The starting design is an antibody Fv modelled against an acyl carrier protein from Myxococcia.

Target sequence: MTDIKIKLAIEFSIAESDLEDGLAEYDELSVDSLIRQILDKSIAVDDIACTIVEGPNNLEEVDELRTASAAG

Starting design: VH: QVQLVQSGAEVKKPGASVKVSCKASGYTFTKPIIHWVRQAPGQGLEYMGWIRPKNGETNYAQKFQGRVTMTRDTSISTVYMEVRRLRSDDTAVYYCATRSRQDYVWGQGTLVTVSS VL: DIVMTQSPSSLSASVGDRVTITCRASQNIHKSLHWYQHEPGKAPKLLIFAASNLAGGVTSRFSGSGSGTDFTLTISTLQPEDFATYYCLQSKSSVRTFGGGTKVDIK

Computed backbone of the complex, before any changes:
């Protein structure tokens, strides 16, 4: 009842090697989980939910994009 | 290829300490964290904690707070895990593990036996 | 630490059966739940990550679902090579936690 719901969309570009390093440093297997962990450390807010709107959410999906690009 | 090689099996008496080493190769040692997991005979996997080799930051499971110390020596790409005040229920195979892209690489395990 | 309650602790099933394993978290872990297959003498193998994503090289017979506190691993058509112990692992908190494991025996 006293809670205010805020929904944000964030867009960024990142080199594959920087994404891989970030996932390894924070020990996360998906981008949405990585962003959630970073936000949890920075913001005292319960139940932050992160969802990918567009783009790959993990390195498996990054690999699939590379394979599709080479084929096409 | 990412590889973790652990020190050999140990036999200890209750009340003693054990320090297991985990030497890393095939990647940039300072980037991923290194996890420690153990498995007692006939039991499931039990998470112990992790160390960040870059700066020595650690985080331990509540059960091990005050008894476990994890350290690293970046000059030889090695982490160490020490359990103090050993009890018989600390008998287990101890594993280190680290990230390799979208998966994990595990050390071969170190059997620590605690007996009178 | 977040407690993971995994059930059943063991089960027996025939080749071809559909097998369902569940994990419940003591608090909301969103989708930070991963499933591992473990055979004695081998390293644990990641099957499903982030609740529902199939790990690379893993057969599509495995699937995962759930979010929040309740999660399910499903093996659609059990094969002889699926004889192993399965663990859920939460990574929402800095300290990770395994479920108690589910041993799958094939009759």
């Amino acid at each position: 009842m006293t809670d205010i719901k805020i929904k944000l969309a964030i867009e960024f570009s990142i080199a594959e090697s920087d994404l891989e390093d970030g996932l390894a440093e924070y020990d996360e297997l998906s981008v949405d989980s990585l962003i959630r962990q970073i936000l949890d450390k920075s913001i005292a807010v319960d139940d932050i939910a992160c969802t990918i709107v567009e783009g790959p959410n993990n390195l498996e999906e990054v690999d699939e994009l590379r394979t599709a690009s080479a084929a096409g | 290829q990412v590889q973790l090689v652990q020190s050999g099996a140990e036999v200890k008496k209750p009340g003693a300490s054990v320090k297991v080493s985990c030497k890393a190769s095939g990647y940039t040692f300072t980037k991923p964290i290194i996890h420690w997991v153990r498995q007692a005979p006939g039991q499931g996997l039990e998470y112990m904690g992790w160390i960040r080799p870059k700066n020595g930051e650690t985080n331990y499971a509540q059960k091990f707070q005050g008894r476990v110390t994890m350290t690293r020596d970046t000059s030889i790409s090695t982490v160490y895990m020490e359990v103090r005040r050993l009890r018989s229920d600390d008998t287990a195979v101890y594993y280190c593990a680290t990230r390799s892209r979208q998966d994990y690489v595990w050390g071969q395990g170190t059997l620590v036996t605690v007996s009178s | 630490d977040i407690v993971m309650t995994q059930s059943p602790s063991s089960l027996s099933a025939s080749v071809g059966d559909r097998v369902t394993i569940t994990c419940r978290a003591s608090q909301n872990i969103h989708k930070s739940l991963h499933w591992y297959q473990h055979e004695p003498g081998k390293a644990p193998k990641l099957l499903i990550f982030a609740a529902s994503n199939l790990a690379g090289g893993v057969t599509s017979r495995f699937s995962g679902s759930g979010s929040g506190t309740d999660f399910t691993l499903t093996i659609s058509t059990l094969q002889p090579e699926d004889f192993a112990t399965y663990y859920c692992l939460q990574s929402k908190s800095s300290v990770r936690t395994f479920g108690g494991g589910t041993k799958v025996d094939i009759k």

All structures are computed, and each effect comes from comparing predicted interfaces, not from measurement. Binder residues carry H: or L: for the heavy or light chain, and target residues have no prefix. Numbering is sequential along each chain, not by an antibody scheme.

The binder sits on a largely acidic surface. In CDR-H3, H:Arg101 forms salt bridges with Glu16, Glu20 and Asp63, while H:Arg99 and H:Gln102 hydrogen-bond to the target's backbone. A target loop presents Asp27 to H:Ile33, H:His35, H:Tyr104 and L:Arg96, and Leu29 to both chains. The light chain also meets Arg36, Asp47, Asn58 and Glu60.

## Round 1

What does H:R99F/H:R101F/L:G56K do to the starting design?

Prediction: Computed binding goes down sharply. Phenylalanine cannot reproduce the salt bridges of H:Arg101 or an arginine's hydrogen bonding to backbone, which may explain the drop. The variant has no reliable placement, so its new contacts are unknown.

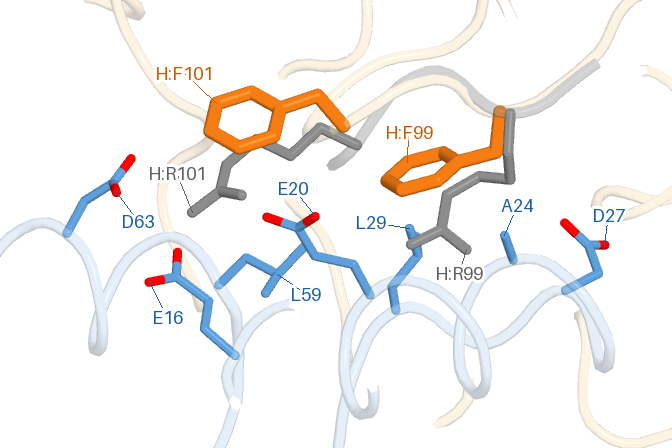
H:R99F/H:R101F near Glu16, Glu20, Leu29 and Asp63, with old side chains gray, new ones orange and target residues blue. The close-ups each come from a single predicted structure, whose polar contacts are dashed; some don't hold up in repeat predictions, and the text doesn't count them.

## Round 2

How does H:K31W/H:Q102F/H:Y104R/L:A55F fare?

Prediction: It is strongly disfavored by the calculation. The replacements remove the charge that pairs H:Lys31 with Asp21, the amide of H:Gln102, and the H:Tyr104 ring lying against Asp27 and Leu29. Any of these could matter, but the modelled complex is too uncertain to interpret.

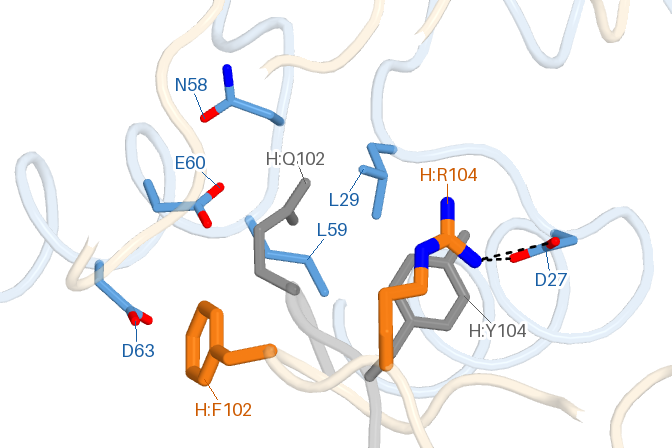
H:Q102F/H:Y104R with Asp27, Leu29, Leu59 and Glu60.

## Round 3

What follows from H:R99Y/H:R101H/L:G56R/L:S91N?

Prediction: The design ranks worse. H:Tyr99 still rests against Ala24 and Leu29 but lacks the arginine's backbone hydrogen bonds, and H:His101 only grazes Glu20. L:Asn91 gains a bond to the Asp27 backbone, apparently too little to offset those losses.

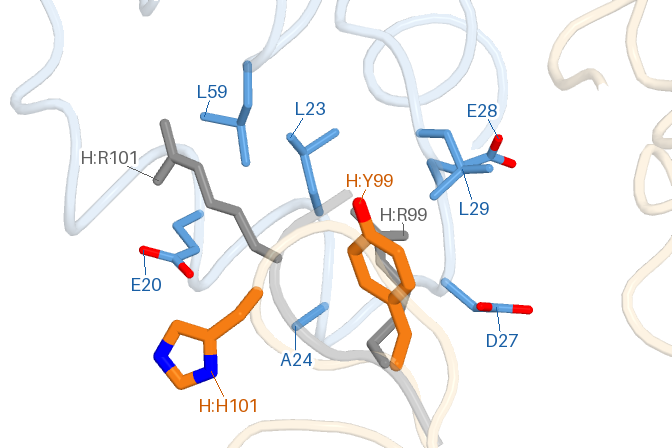
H:R99Y/H:R101H beside Glu20, Ala24 and Leu29.

## Round 4

Where does H:Q102L/H:Y104L/L:H34Y/L:K92D rank?

Prediction: It ranks far worse than the start. L:Asp92 turns a like-charge encounter with Arg36 into a salt bridge. However, the leucines give up hydrogen bonds to Asp27 and the backbone of Leu29 and Leu59, and H:Arg99 loses its backbone bonds too. The disruption of CDR-H3 probably outweighs the better charge match.

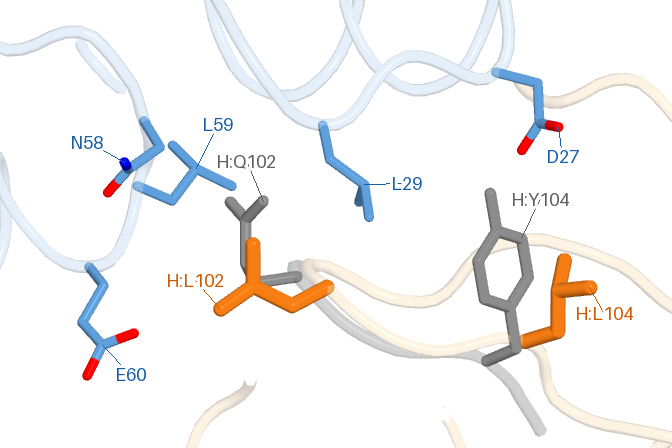
H:Q102L/H:Y104L near Asp27, Leu29 and Leu59.

## Round 5

What is expected of H:I33L/H:R52Q/H:R101M/L:F49T?

Prediction: The set is expected to reduce affinity greatly. No dependable pose emerges. Plausible costs are that methionine has no charge to offer the acidic partners of H:Arg101, and threonine has less surface than L:Phe49 for covering Leu29, Asn58 and Glu60.

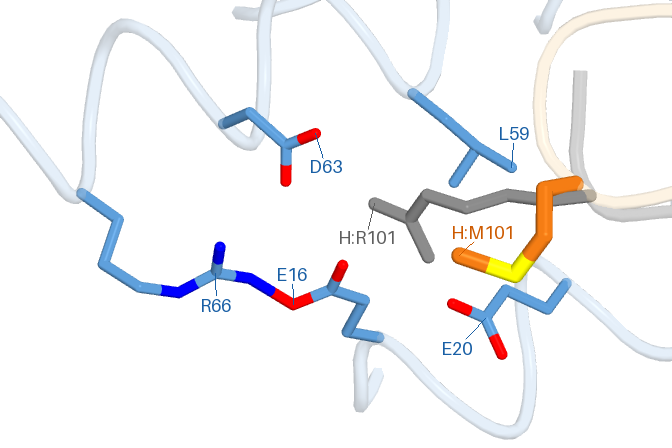
H:R101M with Glu16, Glu20 and Asp63.

## Round 6

How does the calculation treat H:R52A/H:R99I/H:Y104D/L:F49K?

Prediction: It strongly disfavors the variant, and cannot place it with confidence. The arginines that bonded to the backbone of Leu23, Glu25 and Glu28 are gone, and in the earlier pose H:Asp104 might repel Asp27.

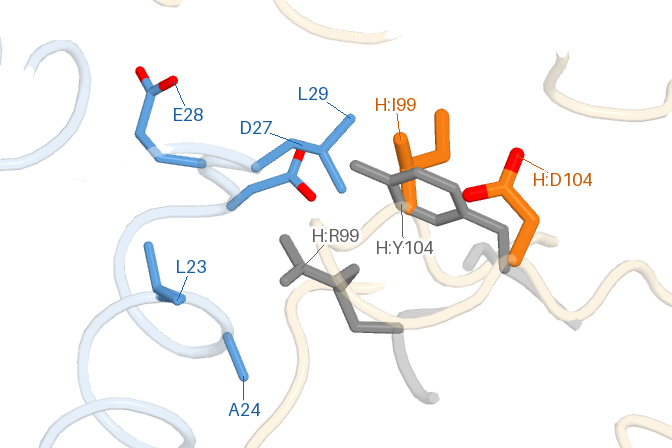
H:R99I/H:Y104D laid onto the earlier design's pose, near Leu23, Asp27 and Leu29.

## Round 7

What happens with H:H35K/H:R99H/L:N28Y/L:S91K?

Prediction: Computed binding goes down. This is despite both lysines forming salt bridges with Asp27 and H:His99 preserving the arginine's backbone bonds. The cost may lie elsewhere: L:Tyr28 lacks the asparagine's hydrogen bond to Asp47, H:Gln102 trades its backbone partners for Asp63, and L:His34 loses its packing against Leu29.

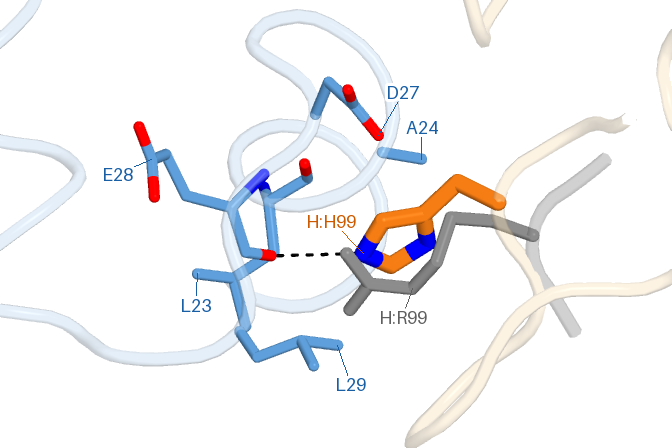
H:R99H beside Leu23, Asp27, Glu28 and Leu29.

## Round 8

How does H:R101N/H:Y104W/L:N28P/L:S32D compare with the best design so far?

Prediction: It ranks far worse. H:Asn101 and L:Pro28 make no lasting contact with the target, and H:Trp104 hardly reaches Asp27. New salt bridges, including one from L:Asp32 to Arg36, seem unable to compensate for what CDR-H3 loses.

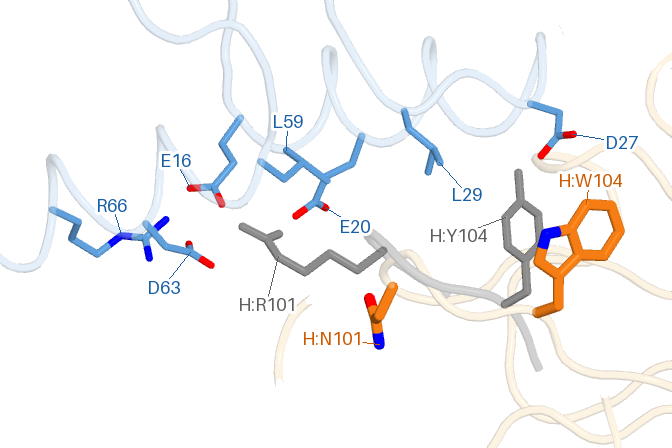
H:R101N/H:Y104W with Glu16, Glu20, Asp27 and Asp63.

## Round 9

What is the effect of H:K31R/H:Q102N/L:K92R?

Prediction: These replacements are expected to reduce affinity. Both arginines repeat the contacts of the lysines they replace. H:Asn102 stays against Leu59 and Glu60 but loses the bonds to the Leu29 and Leu59 backbone, suggesting that an amide one carbon shorter cannot reach.

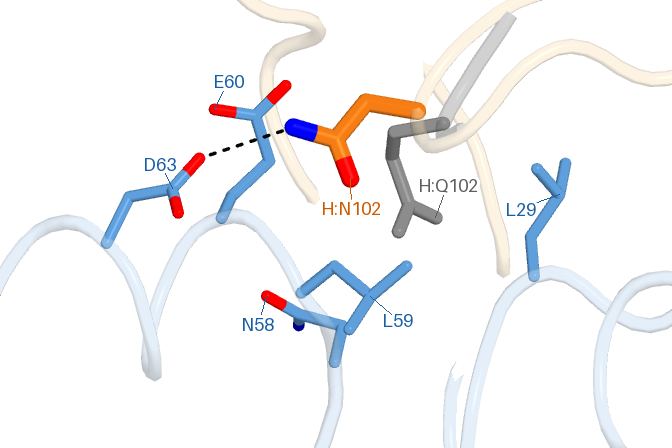
H:Q102N near Leu29, Leu59 and Glu60.

## Round 10

Which way does H:K31H/H:Q102W/L:N53H move computed binding?

Prediction: Computed binding goes down steeply. H:His31 holds Asp21 by a hydrogen bond in place of a salt bridge, and L:His53 only brushes the target. H:Trp102 lies against Glu60 and Asp63 without the glutamine's backbone bonds. Its bulk may also disturb its neighbours, since H:Arg99 loses Leu23 and H:Tyr104 loses Leu29.

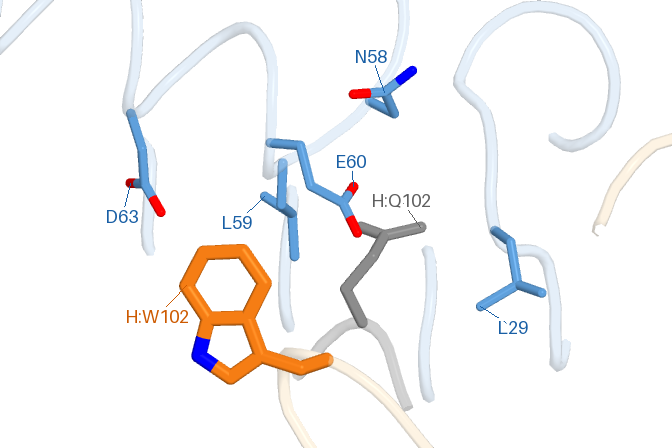
H:Q102W beside Leu29, Glu60 and Asp63.

## Round 11

How does H:P32I/H:I33W/L:N53H fare?

Prediction: It is favored by the calculation. Where H:Ile33 met only Asp27, tryptophan also covers Tyr26 and hydrogen-bonds to the Glu25 backbone, as suits a broad ring with an NH donor. L:His53 turns marginal contacts with Asn58 and Glu61 into hydrogen bonds. These gains likely outweigh losses such as the fainter contact of H:Ile32 with Ala24. All three replacements are carried forward into the best design so far.

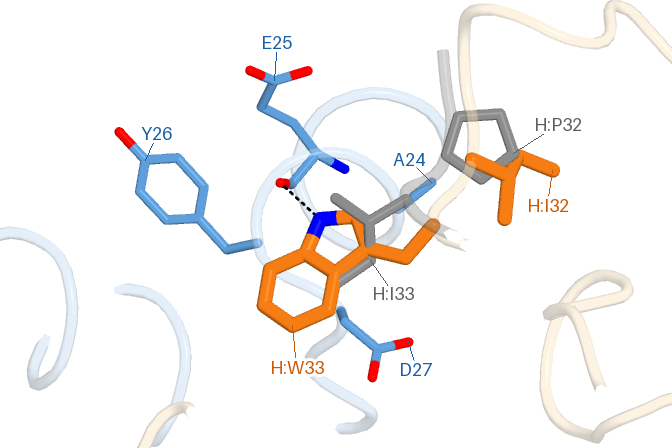
H:P32I/H:I33W with Ala24, Glu25, Tyr26 and Asp27.

## Round 12

What does adding H:I32L/L:H30F/L:S32D/L:F49Y do?

Prediction: Computed binding goes up. L:Tyr49 keeps the phenylalanine's packing and adds hydrogen bonds to Asn58 and Glu60, presumably through its hydroxyl. L:Asp32, though near Glu28, bonds to Ser33 and turns a hydrogen bond with Arg36 into a salt bridge. L:Phe30 extends packing from Arg36 to Asp47 and Ala49, while H:Leu32 stays peripheral. Their contributions cannot be separated, and all four join the best design so far.

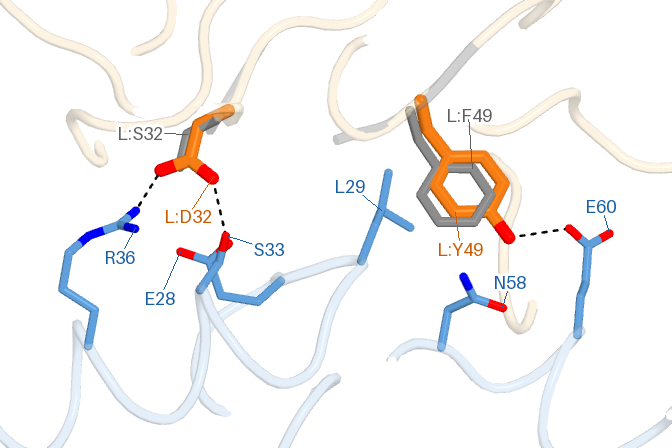
L:S32D/L:F49Y near Ser33, Arg36, Asn58 and Glu60.

## Round 13

Where does H:W33I/H:Q102N/L:D32S rank?

Prediction: It ranks far worse than the round 12 design. H:Ile33 gives up Tyr26 and the Glu25 backbone, L:Ser32 lacks the salt bridge to Arg36, and H:Asn102 again misses the Leu29 backbone. Each loss may contribute.

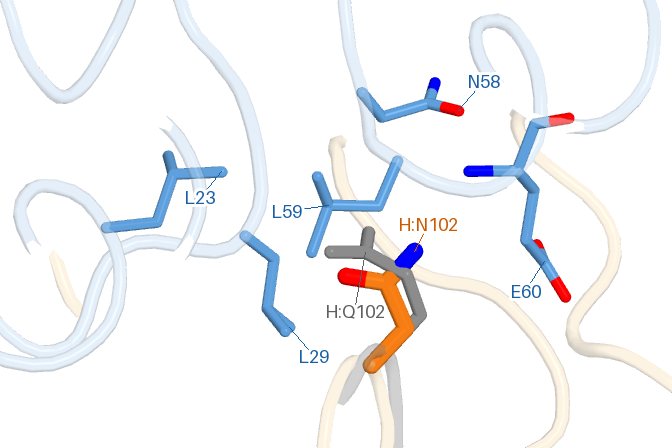
H:Q102N with Leu29, Leu59 and Glu60.

## Round 14

What is expected of H:R52K/H:R99G/L:D32E/L:L54I?

Prediction: A large reduction in affinity is expected. L:Glu32 keeps the salt bridge to Arg36, and H:Lys52 swaps a backbone bond for a salt bridge at Glu25. The likelier cost is H:Gly99, which has no side chain to lie along Leu23, Ala24 and Leu29. H:Gln102 also loses its bond to Leu29.

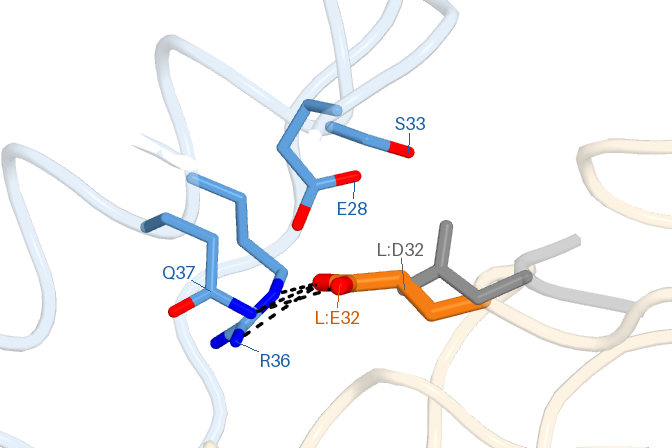
L:D32E beside Glu28, Ser33, Arg36 and Gln37.

## Round 15

What follows from H:W33I/H:D103G/L:H53K?

Prediction: The calculation strongly disfavors it. The replacements remove the tryptophan covering Tyr26 and the histidine bonded to Asn58. H:Asp103 scarcely meets the target, though glycine there might loosen CDR-H3. With no trustworthy pose, contacts cannot settle the cause.

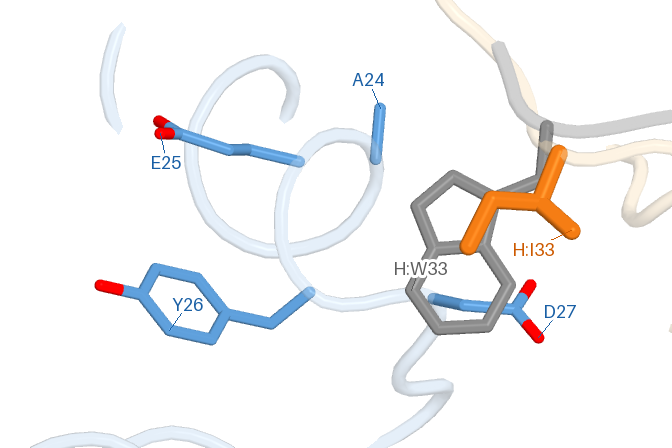
H:W33I near Glu25, Tyr26 and Asp27.

## What this target wants

The best design overall comes from round 12. It ranks better than the start, has a confidently predicted interface, and carries H:P32L/H:I33W/L:H30F/L:S32D/L:F49Y/L:N53H.

Final design: VH: QVQLVQSGAEVKKPGASVKVSCKASGYTFTKLWIHWVRQAPGQGLEYMGWIRPKNGETNYAQKFQGRVTMTRDTSISTVYMEVRRLRSDDTAVYYCATRSRQDYVWGQGTLVTVSS VL: DIVMTQSPSSLSASVGDRVTITCRASQNIFKDLHWYQHEPGKAPKLLIYAASHLAGGVTSRFSGSGSGTDFTLTISTLQPEDFATYYCLQSKSSVRTFGGGTKVDIK

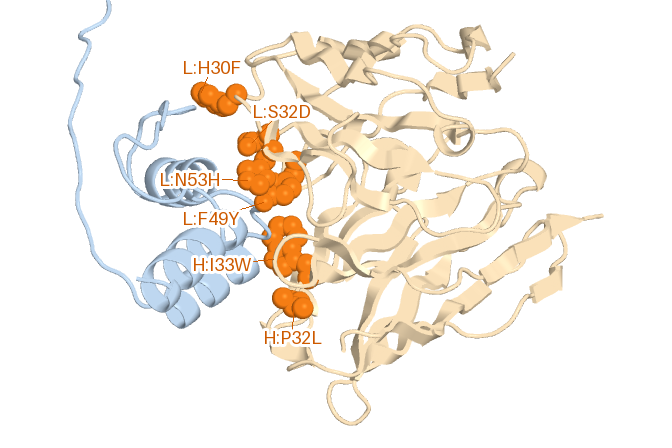
The whole final complex, with the target pale blue, the binder pale orange and side chains that differ from the start as orange spheres.

Because replacements always come in groups, preferences at single positions are inferences. The predictions favor keeping CDR-H3 intact: H:Arg101 for the acidic patch of Glu16, Glu20 and Asp63, long hydrogen-bonding side chains at H:Arg99 and H:Gln102 for the backbone of Glu28 and Leu29, and H:Tyr104 alongside H:His35 and L:Arg96 at Asp27.

Around that core, they favor rings that both pack and hydrogen-bond, with H:Trp33 at Glu25 and Tyr26, and L:Tyr49 and L:His53 at Asn58 and Glu60. Near the basic Arg36, they favor the acidic L:Asp32 together with the aromatic L:Phe30.

They disfavor sets that shorten the core's contacting side chains, remove their charge or exchange them for hydrophobic bulk, even when new salt bridges appear elsewhere.